The starting design was a nanobody modelled against the pyrophosphatase PpaX from Phascolarctobacterium. Its CDR2 and nearby framework lay against one target helix, while its long, acidic CDR3 reached across a patch rich in arginine and lysine. All structures and effects described here came from computational prediction, and real binding may differ.

Target sequence: MIRYKIYKEKFVKIRGILFDLDGTLIDTIDLIIQAFEHSFAVCLNKKMPRAELVKYFGLPLRSAMENYVDKNQVETLCAVYREFNLKYHDELIKPFPGVKETLSVLQQRGIKMAVVTSKKVPMAKRGLQCMGLETYIEAVIGCDICQHHKPHPEPMEKALSALKLKAEECLCIGDSPFDLQSGQAAGCYGTAAVSYTSFDWQEMLDEGNPTYILKEMPDLIKIIDDLNNKH

Starting nanobody: QVQLQESGGGLVQAGGSLRLSCAASRSIAKVPLMNWYRQPPGMQRELVATIFLDGVIIYADSVKGRFTISRDRARNTVYLQMNSLKPEDTGVYYCNADDDVGYYDPDGDYWGQGTQVTVSS

The two are predicted to dock like this:
Amino acid sequence: MIRYKIYKEKFVKIRGILFDLDGTLIDTIDLIIQAFEHSFAVCLNKKMPRAELVKYFGLPLRSAMENYVDKNQVETLCAVYREFNLKYHDELIKPFPGVKETLSVLQQRGIKMAVVTSKKVPMAKRGLQCMGLETYIEAVIGCDICQHHKPHPEPMEKALSALKLKAEECLCIGDSPFDLQSGQAAGCYGTAAVSYTSFDWQEMLDEGNPTYILKEMPDLIKIIDDLNNKH
Amino acid sequence: QVQLQESGGGLVQAGGSLRLSCAASRSIAKVPLMNWYRQPPGMQRELVATIFLDGVIIYADSVKGRFTISRDRARNTVYLQMNSLKPEDTGVYYCNADDDVGYYDPDGDYWGQGTQVTVSS
């Protein structure tokens, strides 16, 4: 009994969390789908199934459009998409349920939080500001400040450096296998998959190999409290 | 294709000011984002400031209240007014025009050659 208590008190505490942004903290799915639908409708008079559009999430916009039109037309589709996306960004993005409350609770517990995103830093910060989340996020690591991208560990390692934390003190939370793989490659204590992901769930499990599953973001509070023994 | 040319860098004492200019070779009136990045000696490139097409502005925390980004659409020029300069502001400053909102697109992402800013103590 005495040795068990001493051993338990030496467990590494979770002191930081590395979040993906789109599909994890901020729901951008309606914005992205509507921007694609708008571009195809305006430029090509074409209606695309949503299931087909979801396959291109996270890929470069131009690469996605090149599957449907010649290079001569790609710029036009991208320009129409970009105009819609910027115009309706702040209106159409929304928080996932319980996210702001969860970040507030974790911050009050002294948990440091960073965003590690495939989005560029300016757009990531704009989304965080629009959702009122920016005050909880100590660092934003976007693709524009990395040489390598998820699933490579570099984006997570930059976040760990910015938080001044060891990987073993952090959880990585995301909605894609690449998020989880990046956190694992960086040596994070554990990884969590959000079940509200747009990715195929079996692929999330098989390729992402998550330590935890979140049905909603507040579930993270219970995981942190259990790991840290709240006492 | 957009070509970007930075100017206005140089050597300045701490507490001083510089104004960087970024001239574009063609219209930037519909470019969604115009950015300034910097690369400190021996460090990775970092965002300094952004001006969005709709007028929203974002600054790095380290420069808030000291730096001001602005756009002159008629002259196709973006400016960075840098006041109360510190030795930590030393680096190569890059102008960036970003046509890609929400997704990375190397063909829609244009960079200048950079201008050196050196802040002496």

Numbering runs sequentially along each chain, without an antibody scheme. The binder's Leu33, Leu47, Thr50 and Phe52 gathered around target Pro122, and its Asp54 paired with target Arg126. In CDR3, Asp98 and Asp109 formed salt bridges to target Lys120, and Asp105 and Asp107 to target Arg62.

The first mutant carried I58D, D98Y, V101W and Y104T. In CDR2, Ile58 had rested on target Lys125 and Arg126. In CDR3, Asp98 had paired with target Lys120, Val101 had touched Arg82, Asn85 and Met123, and Tyr104 had touched Cys143. With these substitutions, the binder was predicted to bind worse. Asp58 gained a salt bridge to Lys125, Trp101 spread toward Leu86 and Arg126, and Thr104 made a backbone hydrogen bond with target Leu61. These gains perhaps failed to repay the lost Lys120 salt bridge and the packing lost nearby.

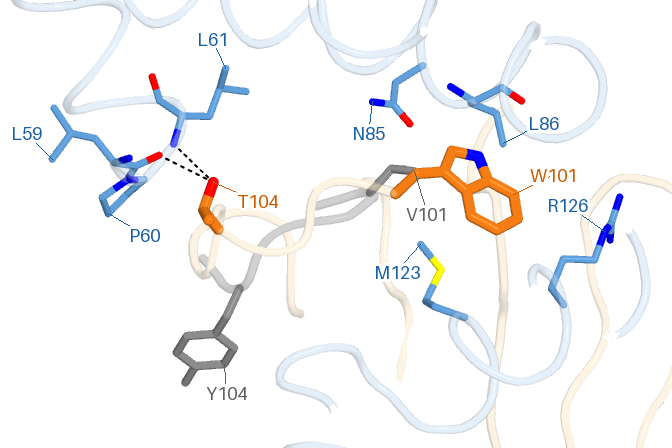
V101W and Y104T near target Leu61, Asn85, Leu86, Met123 and Arg126, with old side chains gray, new ones orange and target residues blue. Throughout, dashed lines are the polar contacts of just the one model drawn; the text counts only contacts that most of the models share.

G102R, Y103F and D105S all fell in CDR3. Gly102 had grazed the target, Tyr103 had nestled against its Ile32, Pro60, Leu61 and Tyr81, and Asp105 had bridged its Arg62 and Arg82. I'd call this mutant a predicted loser for binding. None of the new residues held a steady contact. Removing an acid and adding a base plausibly made the loop a poorer match for this positive surface.

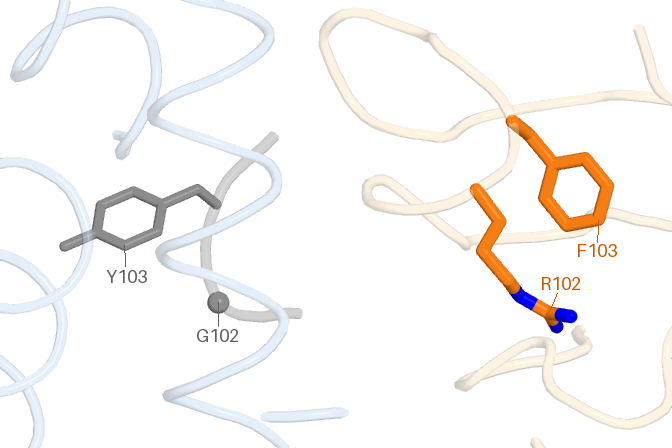
Y103F and G102R, with the old binder laid onto the new pose and no target residue close enough to draw.

D99Q altered a CDR3 aspartate that lay against target Arg82 but also close to the like charge of Glu75. The binder's affinity was expected to rise with it. Gln99 still packed and hydrogen-bonded with Arg82, while the binder's Asp100 and Pro106 picked up target Lys120 and Pro60. A neutral amide probably relieved the repulsion. This became the parent sequence.

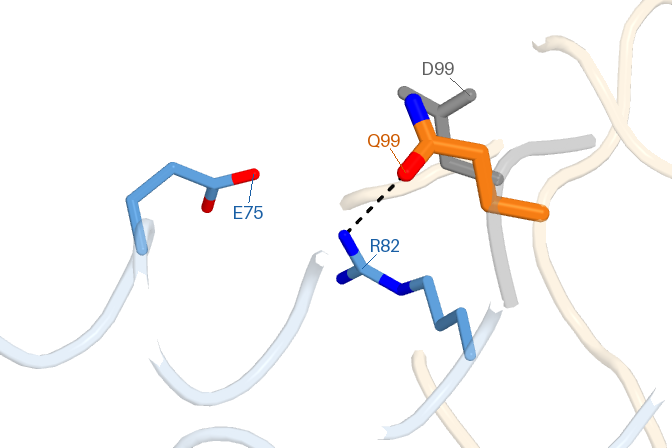
D99Q with target Glu75 and Arg82.

Next came P32L and L33I in CDR1, with Y103F and G108Y in CDR3. Pro32 had brushed target Leu86, Leu33 had covered Pro122 and Met123, and Gly108 had no steady partner. Tyr103 by now sat among target Phe36, Leu61 and Tyr81, hydrogen-bonding to the Tyr56 backbone. Predicted affinity improved over the parent sequence. Leu32 reached target Arg82 and Leu86, Ile33 kept Met123, Phe103 lay on Phe36, Pro60 and Leu61, and Tyr108 packed and hydrogen-bonded with Glu75. Larger side chains at 32 and 108 may have used vacant surface, though no substitution was isolated. All four were carried forward.

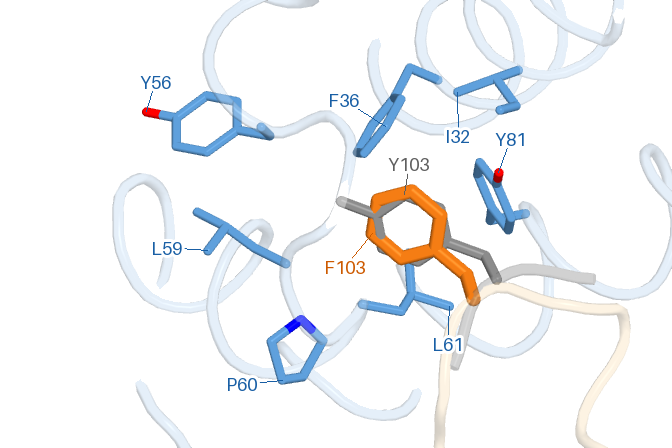
Y103F among target Ile32, Phe36, Tyr56, Pro60, Leu61 and Tyr81.

L32P and I33L undid the CDR1 changes, giving up residues that touched target Arg82, Leu86 and Met123. They came with Q99L and Y104G, at positions now only skimming the target. The binder was predicted to bind about equally well. Pro32 scarcely reached Leu86, Leu33 moved onto Pro122, and Leu99 and Gly104 stayed marginal. A new salt bridge from binder Asp100 to Arg82 may have offset the losses, or the CDR1 changes mattered little. The parent sequence stayed.

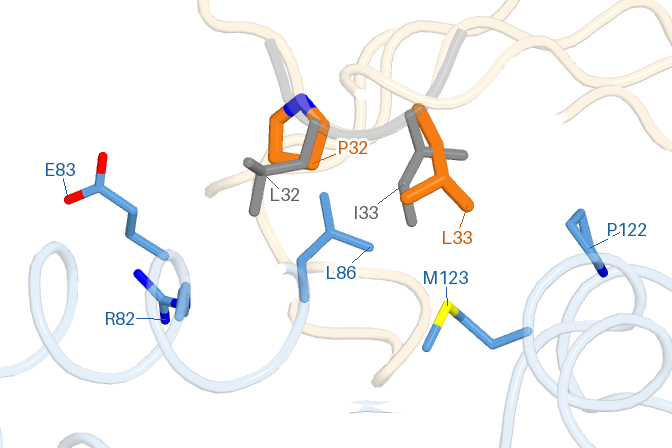
I33L and L32P with target Arg82, Glu83, Leu86, Pro122 and Met123.

T50L, F103I and D109E changed the CDR2 threonine on target Pro122, the CDR3 ring on Phe36, Pro60 and Leu61, and an aspartate paired with Lys120. I'd call the combination a heavy loser in predicted binding. Leu50 kept Pro122, but the binder's Leu47 lost it, Ile103 left its hydrophobic site, and Glu109 lost the salt bridge. Several anchors slipped together, so the blame could not be assigned.

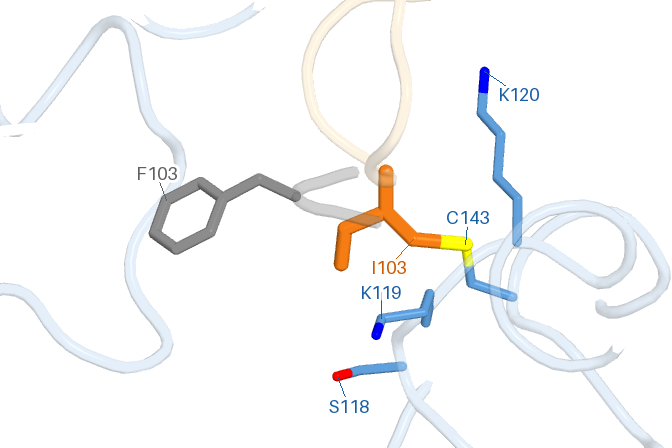
F103I near target Ser118, Lys119, Lys120 and Cys143, with the old binder laid onto the new pose.

V56L, D98Y and D105Y replaced a CDR2 valine resting on target Arg126 and the aspartates bridging Lys120 and Arg82. Should the binder carry these, the prediction went, its affinity would fall. The pose shifted. Leu56 stayed on Arg126, Tyr98 packed on Lys120 and Pro122, and Tyr105 made backbone hydrogen bonds with target Leu59 and Leu61. These contacts apparently could not replace two salt bridges.

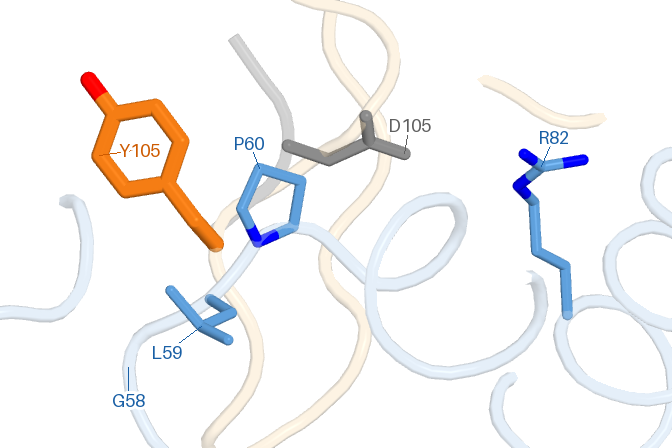
D105Y with target Gly58, Leu59, Pro60 and Arg82.

F52Y, D54Y and Y108D involved the CDR2 phenylalanine set among target Leu86, Pro122, Met123 and Arg126, the aspartate paired with Arg126, and the tyrosine on Glu75. Predicted affinity diminished sharply, and the model could not place the binder reliably. Crowding around position 52, a missing salt bridge or an acid facing Glu75 could each have contributed.

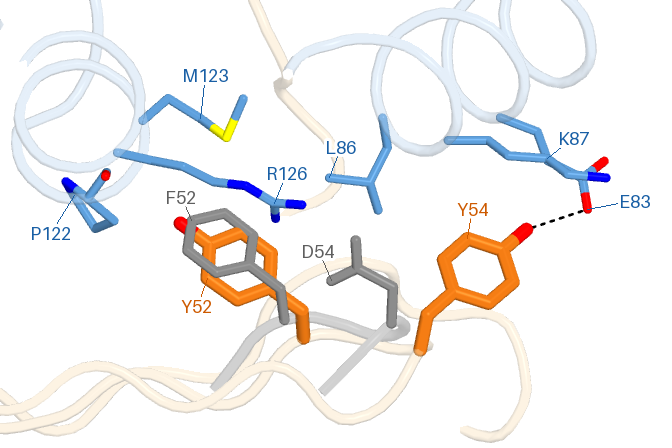
F52Y and D54Y with target Glu83, Leu86, Lys87, Pro122, Met123 and Arg126.

Another mutant combined I57F, D100K and G102I. Ile57 and Gly102 had only brushed target Gln129 and Lys119, while Asp100 had leaned on Lys120. With these changes, the binder was predicted to bind far worse, and its position was uncertain. I suspect the charge reversal beside Lys120, or lost flexibility at the glycine, but no contacts could confirm either.

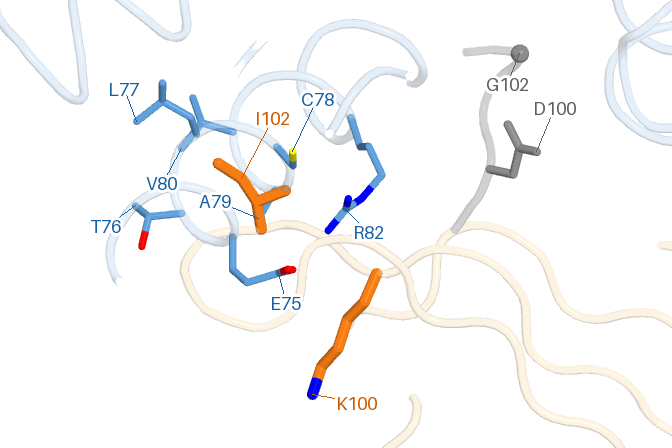
D100K and G102I near target Glu75, Cys78, Ala79 and Arg82, with the mutant laid onto the earlier design's pose.

Q99K changed only the glutamine at the edge of target Arg82. I'd call it a major predicted loser. Lys99 hardly touched that arginine, but the binder's Asp105 lost its salt bridge to it and Asp100 left Lys120. A positive charge here probably unsettled the loop. Since aspartate had also trailed glutamine, while leucine was tolerated in combination, the position seemed to prefer no charge.

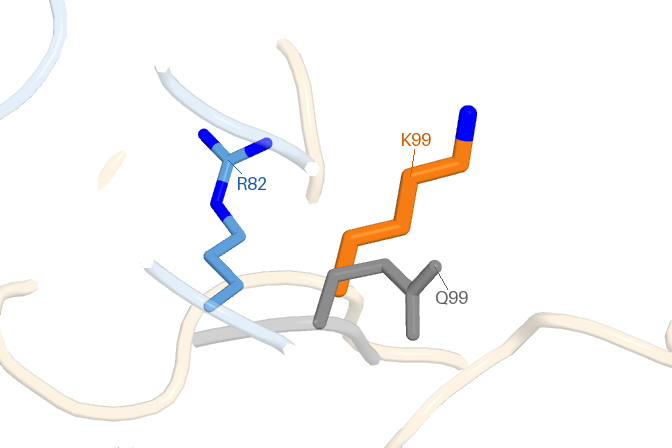
Q99K beside target Arg82.

Y108H exchanged the ring that packed and hydrogen-bonded with target Glu75. Affinity was expected to hold roughly steady. His108 kept the hydrogen bond without the packing, suggesting that the polar contact was the more useful part. The parent sequence kept its tyrosine.

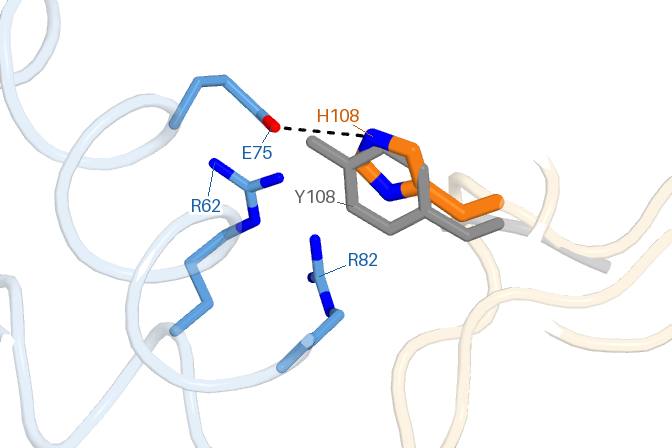
Y108H with target Arg62, Glu75 and Arg82.

L32V, V56P and Y108N altered the binder's contacts with target Arg82 and Leu86, with Arg126, and with Glu75, respectively. Predicted affinity dropped far below that of the parent sequence. Val32 kept only Leu86, Pro56 stayed on Arg126, and Asn108 missed Glu75, while Asp105 lost its Arg82 salt bridge. The shorter side chains may have loosened CDR3's hold, and proline could have strained CDR2.

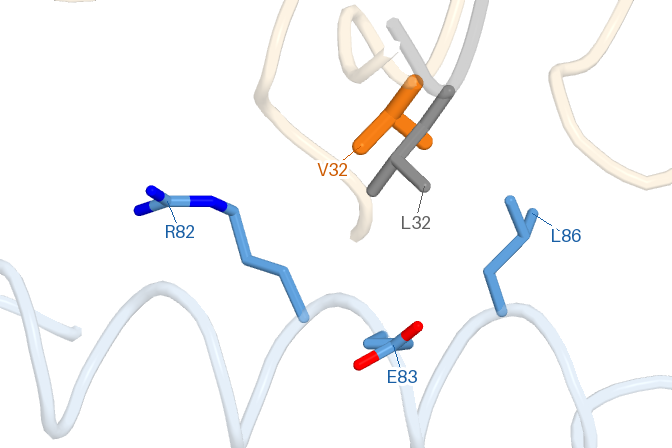
L32V with target Arg82, Glu83 and Leu86.

F52W and V56E changed two CDR2 residues lying on target Arg126. They came with Y104K, at a position grazing target Pro60 and Leu61, and Y108D, at the Glu75 contact. So changed, the binder was predicted to bind much worse. Trp52 and Glu56 kept their predecessors' partners, and Lys104 remained peripheral. Asp108 bridged target Arg62 and Arg82 but sat near Glu75. That repulsion may have counted, though the contacts hardly explained so large a loss.

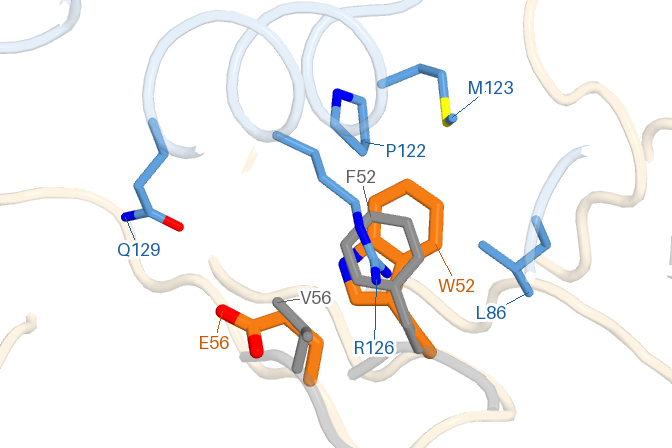
F52W and V56E with target Leu86, Pro122, Met123, Arg126 and Gln129.

I57L, F103V and Y104G replaced two residues with only glancing contacts, Ile57 and Tyr104, and the ring on target Phe36, Pro60 and Leu61. I'd call this mutant a predicted winner. Val103 packed on target Leu61 and Tyr81 and formed a backbone hydrogen bond with Leu61, while Leu57 and Gly104 stayed peripheral. Glycine may have let the loop settle closer, although Y104G had been part of a neutral mutant earlier. All three substitutions were kept.

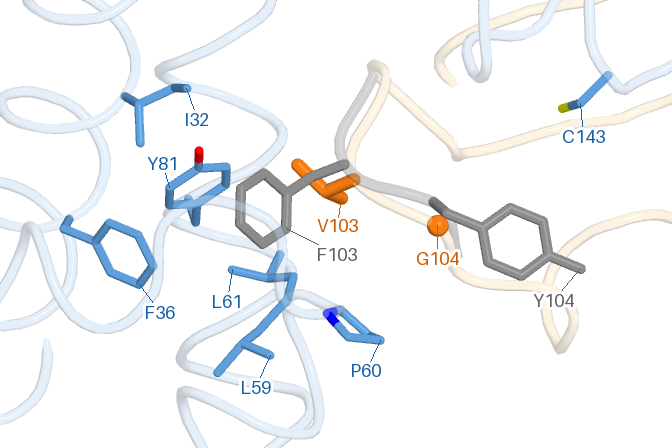
F103V and Y104G with target Ile32, Phe36, Pro60, Leu61, Tyr81 and Cys143.

That mutant was the best overall, with a confidently modelled interface and far better predicted binding than the start. It carried P32L, L33I, I57L, D99Q, Y103V, Y104G and G108Y.

Final nanobody: QVQLQESGGGLVQAGGSLRLSCAASRSIAKVLIMNWYRQPPGMQRELVATIFLDGVLIYADSVKGRFTISRDRARNTVYLQMNSLKPEDTGVYYCNADQDVGVGDPDYDYWGQGTQVTVSS

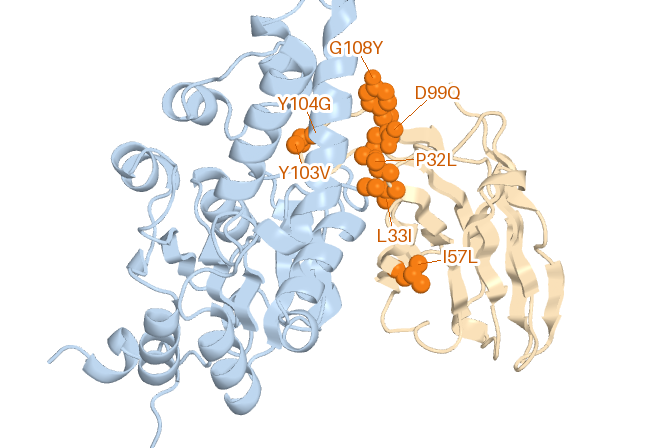
The whole final complex, with the target pale blue, the binder pale orange and side chains that differ from the start as orange spheres.

Against this target, the predictions favor a hydrophobic face over its Pro122 and Met123, supplied by binder Ile33, Leu47, Thr50 and Phe52. They favor aspartates at binder positions 54, 98, 105 and 109 to meet target Arg126, Lys120 and Arg82, although these were only ever replaced in combination. Near target Glu75, they favor an uncharged residue at 99 and a hydrogen-bonding ring, tyrosine or histidine, at 108. Position 103 did best as a hydrophobic residue seated on target Leu61, where fit seemed to depend on the surrounding loop. They argue against adding positive charge to CDR3, placing acids beside Glu75, and trading salt bridges for aromatic bulk.